Substitutions in a nanobody against a YdhR family protein

The target is a YdhR family protein from Paracoccaceae: MIRPAFLLPRPLGGLALVEALFRRPDTPAPDGSTRGWGERISSAVAKLLMRGIAAGYSAKSDPPQGPQGGPVMLHITFRYTDLPERFRREMDEAAPFLSHVPGLISKLWAEDGAGQAAGNYLFDCRRNARMYLDEIFARGPGADPRILDVSIRILDVLTGPSRMTRALP

The starting nanobody, numbered sequentially like the target: EVQLVESGGGLVQAGGSLGLSCSASGLTRPAYMSGWYRQAPGKQREFVARIVGKSYTVYADTVKGRFTISRDNAKNTVYLQMNSLKPEDTAVYYCSSLGFDSPSYWGQGTLVTVSS

Predicted structure:
């Protein structure tokens, strides 16, 4: 009899999260090289969730109103100097963990196949976007010397037009 | 208007040390990311070091262990301490600064020459 776990693919599962929680950040690879930003993102997300659990973070029910409390778009662009396959592996490794970032509503991941990458993140508020930058991006791509020419913008979301075009719930 | 000015460049013998600084004016809050790049004549600009968020530092492999980046947010100044300099470190050194709501800013560069 085949167990049910083989029939249902899972998002980031409990074992992967447990491994991320016990992984020490910034641990050098066995050969002395710097670990990739995908691994660093995994560790950073686990740390942030541990702090959020201890602080009693709860799910958002309604978006805040006003410039400082409303949803924001975080737009990040950068170049990468690594091989395309390795870069894509970094993204694939990081994506399941980014789904657990507090306040992240959605993210579009984009690249041109020639060393330019972009991410458009929808966050429920500016504070959570800044927390992501300080606690996760800084430890992931920000700490990887193969990531260059970083550009960051945080823009207030125009909620009316965005809802009309189905970019907000 | 944000302006970045590098200083501290000059001529130094191989094995010597040199400290660079990058003063920013017009910033209303500390930069999220600050860094140093260098460009030797006839070569592409290359990454040297950056400091991200509160205190995460990153170095190119060619300078790791010899160079140290630091930041003084009260003075809006970023530093690059360069030790054990080699002739290959000869370049124009540029600082850069990036905030959350602004484009990247670049300094005009300071020349570092390392003689053999």
């Amino acid at each position: 009899m085949i167990r049910p776990a083989f029939l249902l693919p899972r998002p980031l599962g409990g074992l992967a999260l447990v491994e991320a929680l016990f992984r020490r950040p910034d641990t050098p690879a066995p050969d002395g090289s710097t670990r990739g930003w995908g691994e660093r993102i995994s560790s950073a997300v686990a740390k942030l969730l541990m702090r959020g659990i201890a602080a009693g973070y709860s799910a958002k029910s309604d978006p805040p109103q006003g410039p400082q409390g409303g949803p924001v778009m975080l737009h990040i662009t950068f170049r990468y100097t690594d091989l395309p396959e390795r870069f894509r592996r970094e993204m694939d490794e990081a994506a399941p963990f980014l789904s657990h970032v507090p306040g992240l509503i959605s993210k579009l991941w984009a690249e041109d196949g020639a060393g330019q990458a972009a991410g458009n993140y929808l966050f429920d508020c500016r504070r959570n976007a800044r927390m992501y930058l300080d606690e996760i991006f800084a430890r992931g791509p920000g700490a990887d010397p193969r990531i260059l020419d970083v550009s960051i913008r945080i823009l207030d979301v125009l909620t009316g037009p965005s809802r009309m075009t189905r970019a907000l719930p | 208007e944000v302006q970045l000015v590098e200083s501290g460049g000059g001529l130094v013998q191989a094995g010597g040390s040199l400290g660079l600084s990058c003063s920013a004016s017009g910033l209303t809050r500390p930069a999220y990311m600050s860094g140093w790049y260098r460009q030797a004549p006839g070569k592409q600009r290359e990454f040297v070091a950056r400091i991200v968020g509160k205190s995460y530092t990153v170095y190119a492999d060619t300078v790791k262990g010899r160079f140290t980046i630091s930041r003084d947010n009260a003075k809006n100044t970023v530093y690059l301490q360069m030790n054990s300099l080699k002739p290959e470190d000869t370049a124009v050194y540029y600082c850069s600064s990036l905030g959350f709501d602004s484009p990247s800013y670049w300094g005009q560069g300071t020349l570092v020459t390392v003689s053999s």

Every structure here, and every verdict on whether a change strengthens, weakens or preserves binding, is computed rather than measured.

1. We begin with p.Phe100Gly in the nanobody's CDR3, where phenylalanine rests against target residues Arg130, Leu133 and Ile154. Predicted affinity falls, so the starting design remains the parent, the sequence we build on and compare with. The mutant cannot be placed reliably on the target. Glycine probably costs both the ring's packing surface and some of the loop's stiffness.

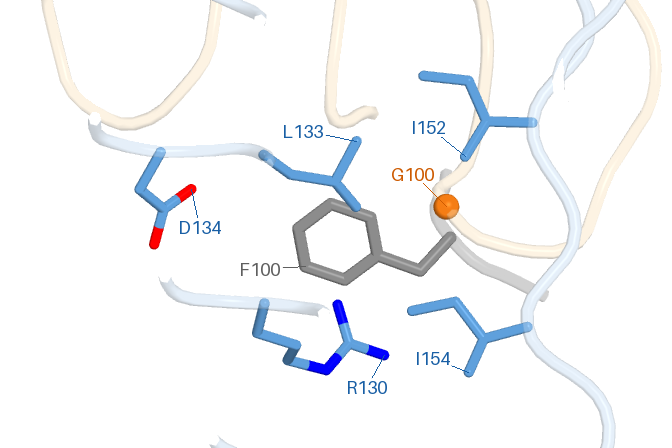
Close-up of p.Phe100Gly, with the old side chain gray, the new residue orange, and target residues including Arg130, Leu133 and Ile154 blue. Here and below, any dashes link polar atoms that lie close in one sampled model; the text goes by what most predictions agree on, which may be fewer bonds.

2. In CDR2, p.Arg50Thr replaces an arginine that hydrogen-bonds to the target backbone at Pro141, Gly142, Asp144 and Ile147. The result is a predicted loss, and we keep the parent. No dependable binding arrangement emerges. Arginine suits the backbone carbonyls exposed where a helix gives way to a loop, and threonine is presumably too short to reach them.

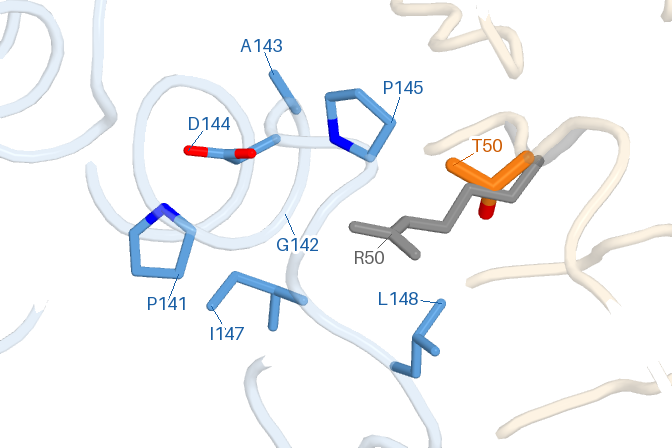
The p.Arg50Thr mutant laid onto the parent's pose, beside target Pro141, Gly142, Asp144 and Ile147.

3. With p.Arg50Ala, that same backbone-binding arginine becomes a residue bearing only a methyl group. This mutant comes out behind the parent in the prediction and is set aside. Its position on the target is uncertain, but alanine has no side-chain hydrogen-bond donor, which is a likely explanation.

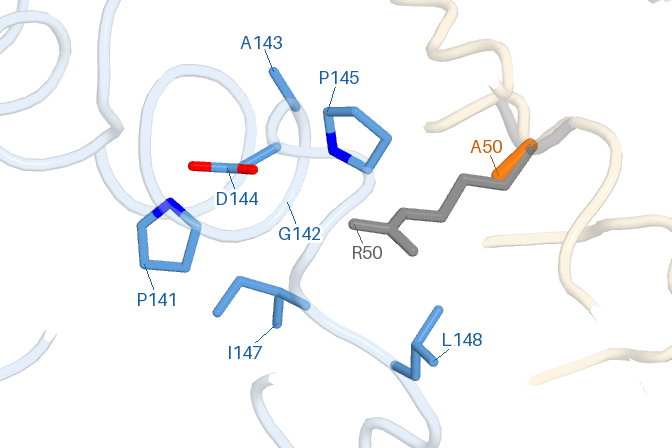
The p.Arg50Ala mutant superimposed on the parent's pose, near target Pro141, Gly142, Asp144 and Ile147.

4. Now look at p.Tyr32Val in CDR1. The tyrosine lies against target Leu133, Phe137 and Ile152, and hydrogen-bonds to the backbone of Leu133. The substitution is expected to hurt, so the parent stays. We have no trustworthy model of this complex, though valine plausibly covers too little of the hydrophobic patch, and it lacks the hydroxyl.

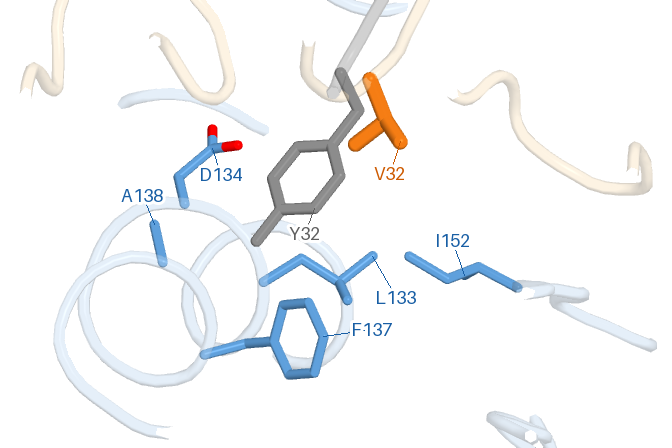
The site of p.Tyr32Val, with target Leu133, Phe137 and Ile152.

5. The substitution p.Val52Met changes a CDR2 valine that touches Ala138 and Gly142 on a target helix. It is predicted to be harmful and is dropped. The mutant's placement is unresolved. Such small target residues allow a close approach, so there may be little room for a side chain longer than valine.

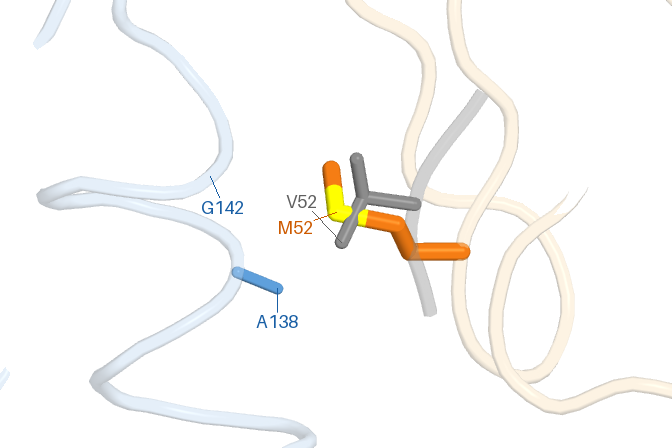
A view of p.Val52Met beside target Ala138 and Gly142.

6. Further along CDR2, p.Tyr56Met replaces a tyrosine that contacts target Ala138 and Arg139 and hydrogen-bonds to the latter. Predicted affinity rises, and this mutant becomes the parent. Methionine lies against target Arg139 and Ala143, without the hydrogen bond. That bond seems dispensable, perhaps because a flexible, nonpolar chain fits the helical surface more comfortably than a rigid ring.

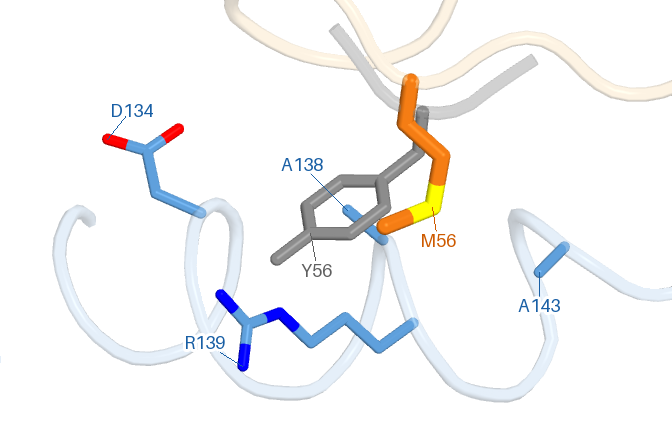
The substitution p.Tyr56Met, with target Ala138, Arg139 and Ala143.

7. Next, p.Gly53His adds a side chain at a CDR2 position with no consistent target contact. We get a predicted gain and carry it forward. Histidine touches target Asp134 and hydrogen-bonds to it, while the nanobody's Phe100 gains a backbone-to-backbone hydrogen bond with target Ile154. Giving the acidic residue a polar partner probably helps, although the change in CDR3 may also contribute.

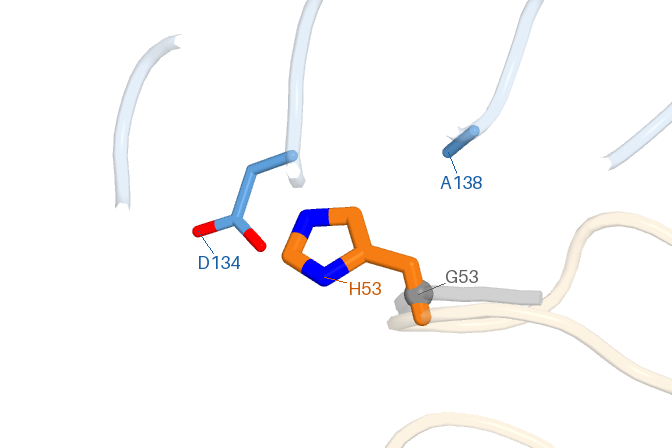
A view of p.Gly53His with target Asp134 and Ala138.

8. In p.Arg50Lys, another positive residue replaces the arginine bonded to the backbone of target Pro141, Gly142, Asp144 and Ile147. Predicted affinity falls, and arginine stays. Lysine keeps these bonds except the one to Pro141. Elsewhere, the nanobody's Tyr37 loses a hydrogen bond to the backbone of target Asp149, and its Phe100 loses both packing and backbone bonding with target Ile154. Charge alone appears insufficient: arginine's broad guanidinium group can probably span acceptors that lysine's amine cannot.

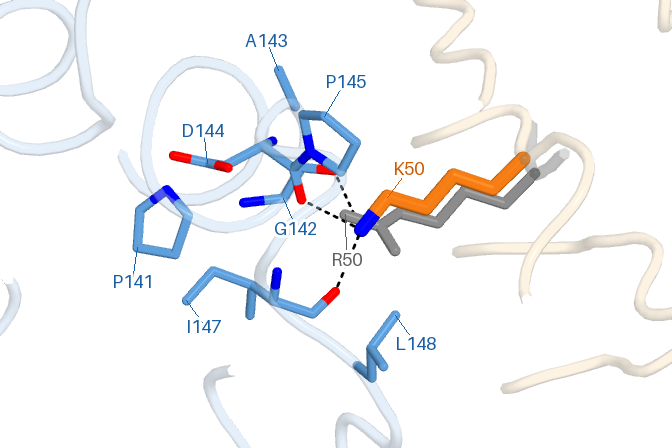
The site of p.Arg50Lys, among target Pro141, Gly142, Asp144 and Ile147.

9. Consider p.Val58Ala, at a CDR2 valine sitting against target Ala143 and Pro145. The mutant comes out ahead in the prediction and takes over as parent. Alanine touches the same residues, and the nanobody's Val52 regains a contact with target Gly142 that it has in the starting design. The smaller side chain may let CDR2 settle closer.

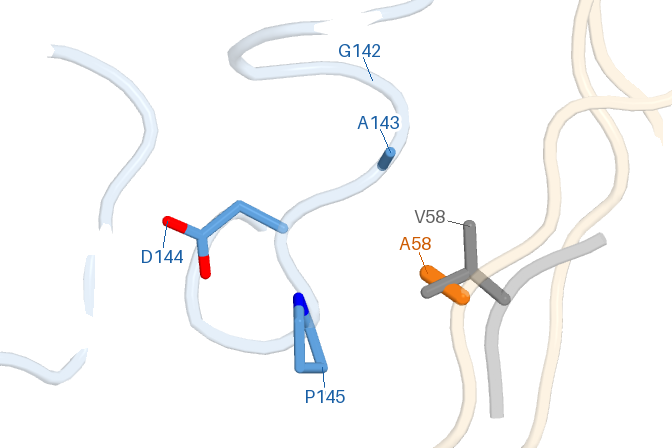
Close-up of p.Val58Ala with target Gly142, Ala143 and Pro145.

10. We apply p.Tyr32Val to the current parent, whose tyrosine still meets target Leu133, Phe137 and Ile152 and bonds to the Leu133 backbone. The predicted loss is large, so tyrosine is retained. Again the mutant has no reliable placement. The changes in CDR2 apparently cannot make up for removing this aromatic side chain.

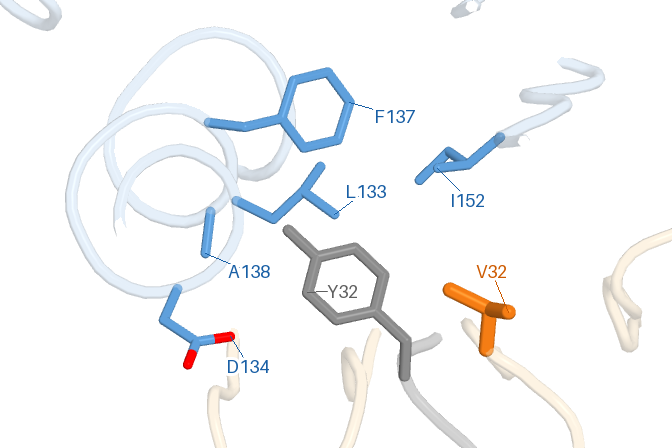
The substitution p.Tyr32Val, shown with target Leu133, Phe137 and Ile152.

11. Back in CDR3, p.Asp101Asn neutralizes an aspartate that forms a salt bridge with target Arg126. This is expected to help, and it joins the parent. The salt bridge goes, but asparagine pairs backbone to backbone with target Ile152, lies against Arg153 and Ile154, and hydrogen-bonds to the Ile154 backbone. The nanobody's Ser102 also gains a hydrogen bond from its backbone to target Arg153. Released from Arg126, the loop may be freer to align with the target strand.

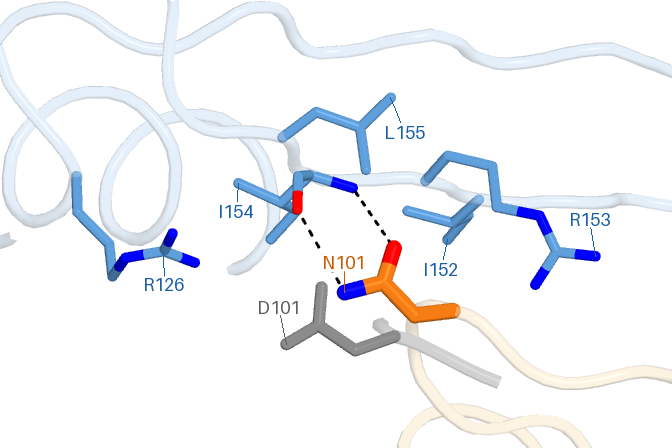
A view of p.Asp101Asn with target Arg126, Ile152, Arg153 and Ile154.

12. Next door, p.Ser102Glu puts a negative charge where serine's backbone bonds to target Arg153. Predicted affinity is essentially unchanged, and the parent keeps its serine. Glutamate only grazes Arg153, with no salt bridge in the model. Any attraction may simply balance the lost hydrogen bond, or this position may matter little.

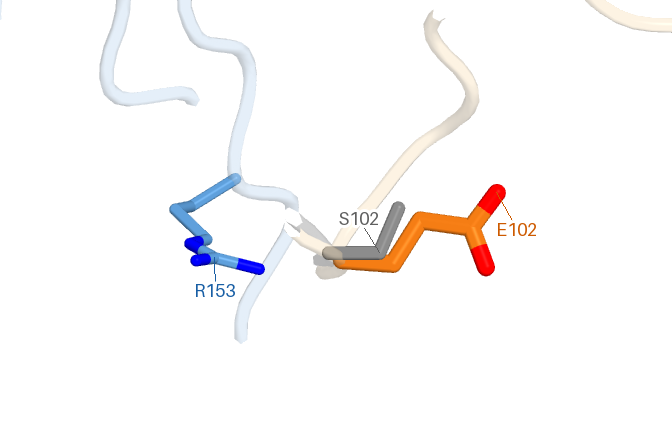
The substitution p.Ser102Glu beside target Arg153.

13. With p.Val52Leu, we lengthen the side chain facing target Ala138 and Gly142. The mutant comes out behind in the prediction and is not kept. Leucine touches the same residues, and the nanobody's Lys54 gains a salt bridge with target Glu135, but its His53 loses the hydrogen bond to target Asp134. Extra bulk probably shifts the loop, a reading that also fits methionine at this position.

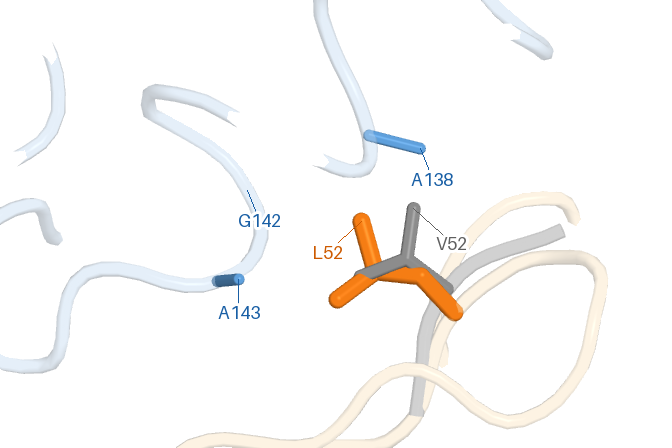
The site of p.Val52Leu, with target Ala138, Gly142 and Ala143.

14. The substitution p.Arg50Ile puts a branched hydrocarbon where arginine bonds to the backbone of target Pro141, Gly142, Asp144 and Ile147. Predicted affinity falls sharply, and the parent stands. The binding geometry is uncertain, but isoleucine would presumably leave those polar backbone groups without a partner.

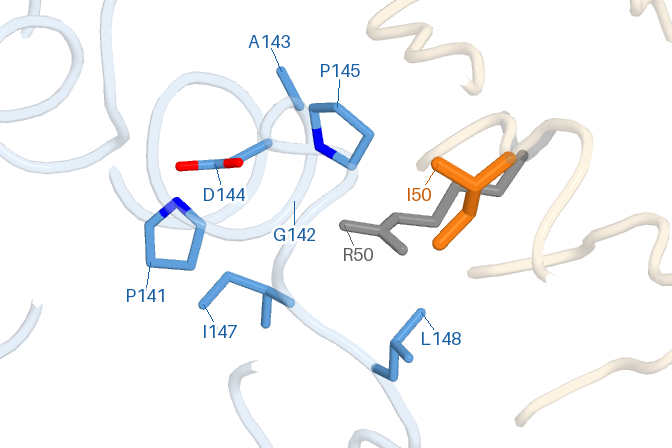
The p.Arg50Ile mutant laid onto the parent's pose, near target Pro141, Gly142, Asp144 and Ile147.

15. In p.Arg50Tyr, a ring with a hydroxyl replaces the arginine bonded to that same stretch of target backbone. The change is predicted to be very harmful, so we retain the parent. No convincing complex emerges. Tyrosine can donate a hydrogen bond, but its rigid, neutral side chain probably cannot reproduce arginine's network.

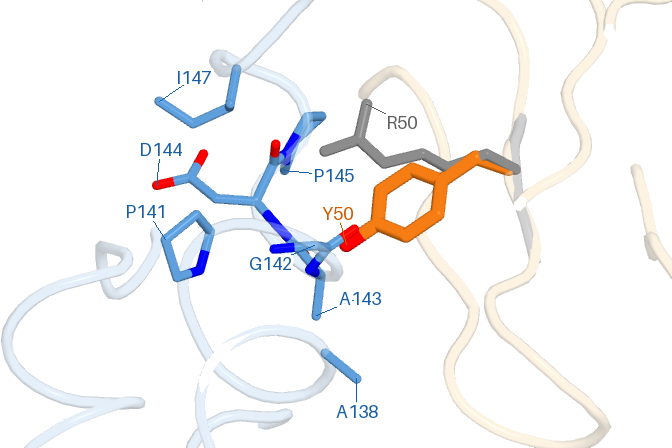
The p.Arg50Tyr mutant superimposed on the parent's pose, with target Pro141, Gly142, Asp144 and Ile147.

The best design overall carries p.Gly53His, p.Tyr56Met, p.Val58Ala and p.Asp101Asn: EVQLVESGGGLVQAGGSLGLSCSASGLTRPAYMSGWYRQAPGKQREFVARIVHKSMTAYADTVKGRFTISRDNAKNTVYLQMNSLKPEDTAVYYCSSLGFNSPSYWGQGTLVTVSS

It comes out far ahead of the starting nanobody in the prediction, and its interface is modelled with confidence.

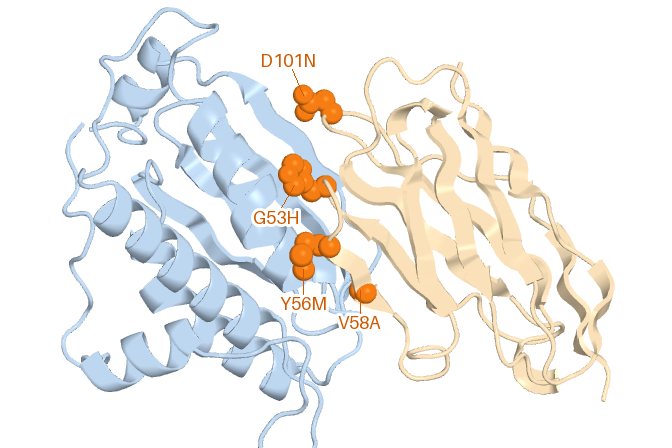
The whole final complex, with the target pale blue, the nanobody pale orange, and side chains that differ from the start as orange spheres.

So what does this target want from a binder? The predictions favor arginine at nanobody position 50, bonding to the target backbone where helix turns into loop. They also favor the aromatic Tyr32 and Phe100 over the target surface around Leu133, Ile152 and Ile154, though each is compared only with a much smaller residue. The nanobody's Met33, Phe47 and Leu98 add nonpolar contacts whose importance is untested.

Along the target helix, the predictions favor a compact CDR2, with valine at 52, alanine at 58 and a flexible methionine at 56, which in the final model lies against target Ala138 and Arg139. Histidine at 53 supplies a hydrogen-bond partner for target Asp134. In CDR3, they favor a neutral asparagine at 101, following the target strand from Ile152 to Ile154, while glutamate at 102 offers no advantage over serine.

The changes to avoid, by these predictions, are replacing the nanobody's Arg50, even with lysine, stripping the rings from positions 32 and 100, and enlarging position 52. Across this surface, they appear to reward close fit and backbone hydrogen bonding more than salt bridges.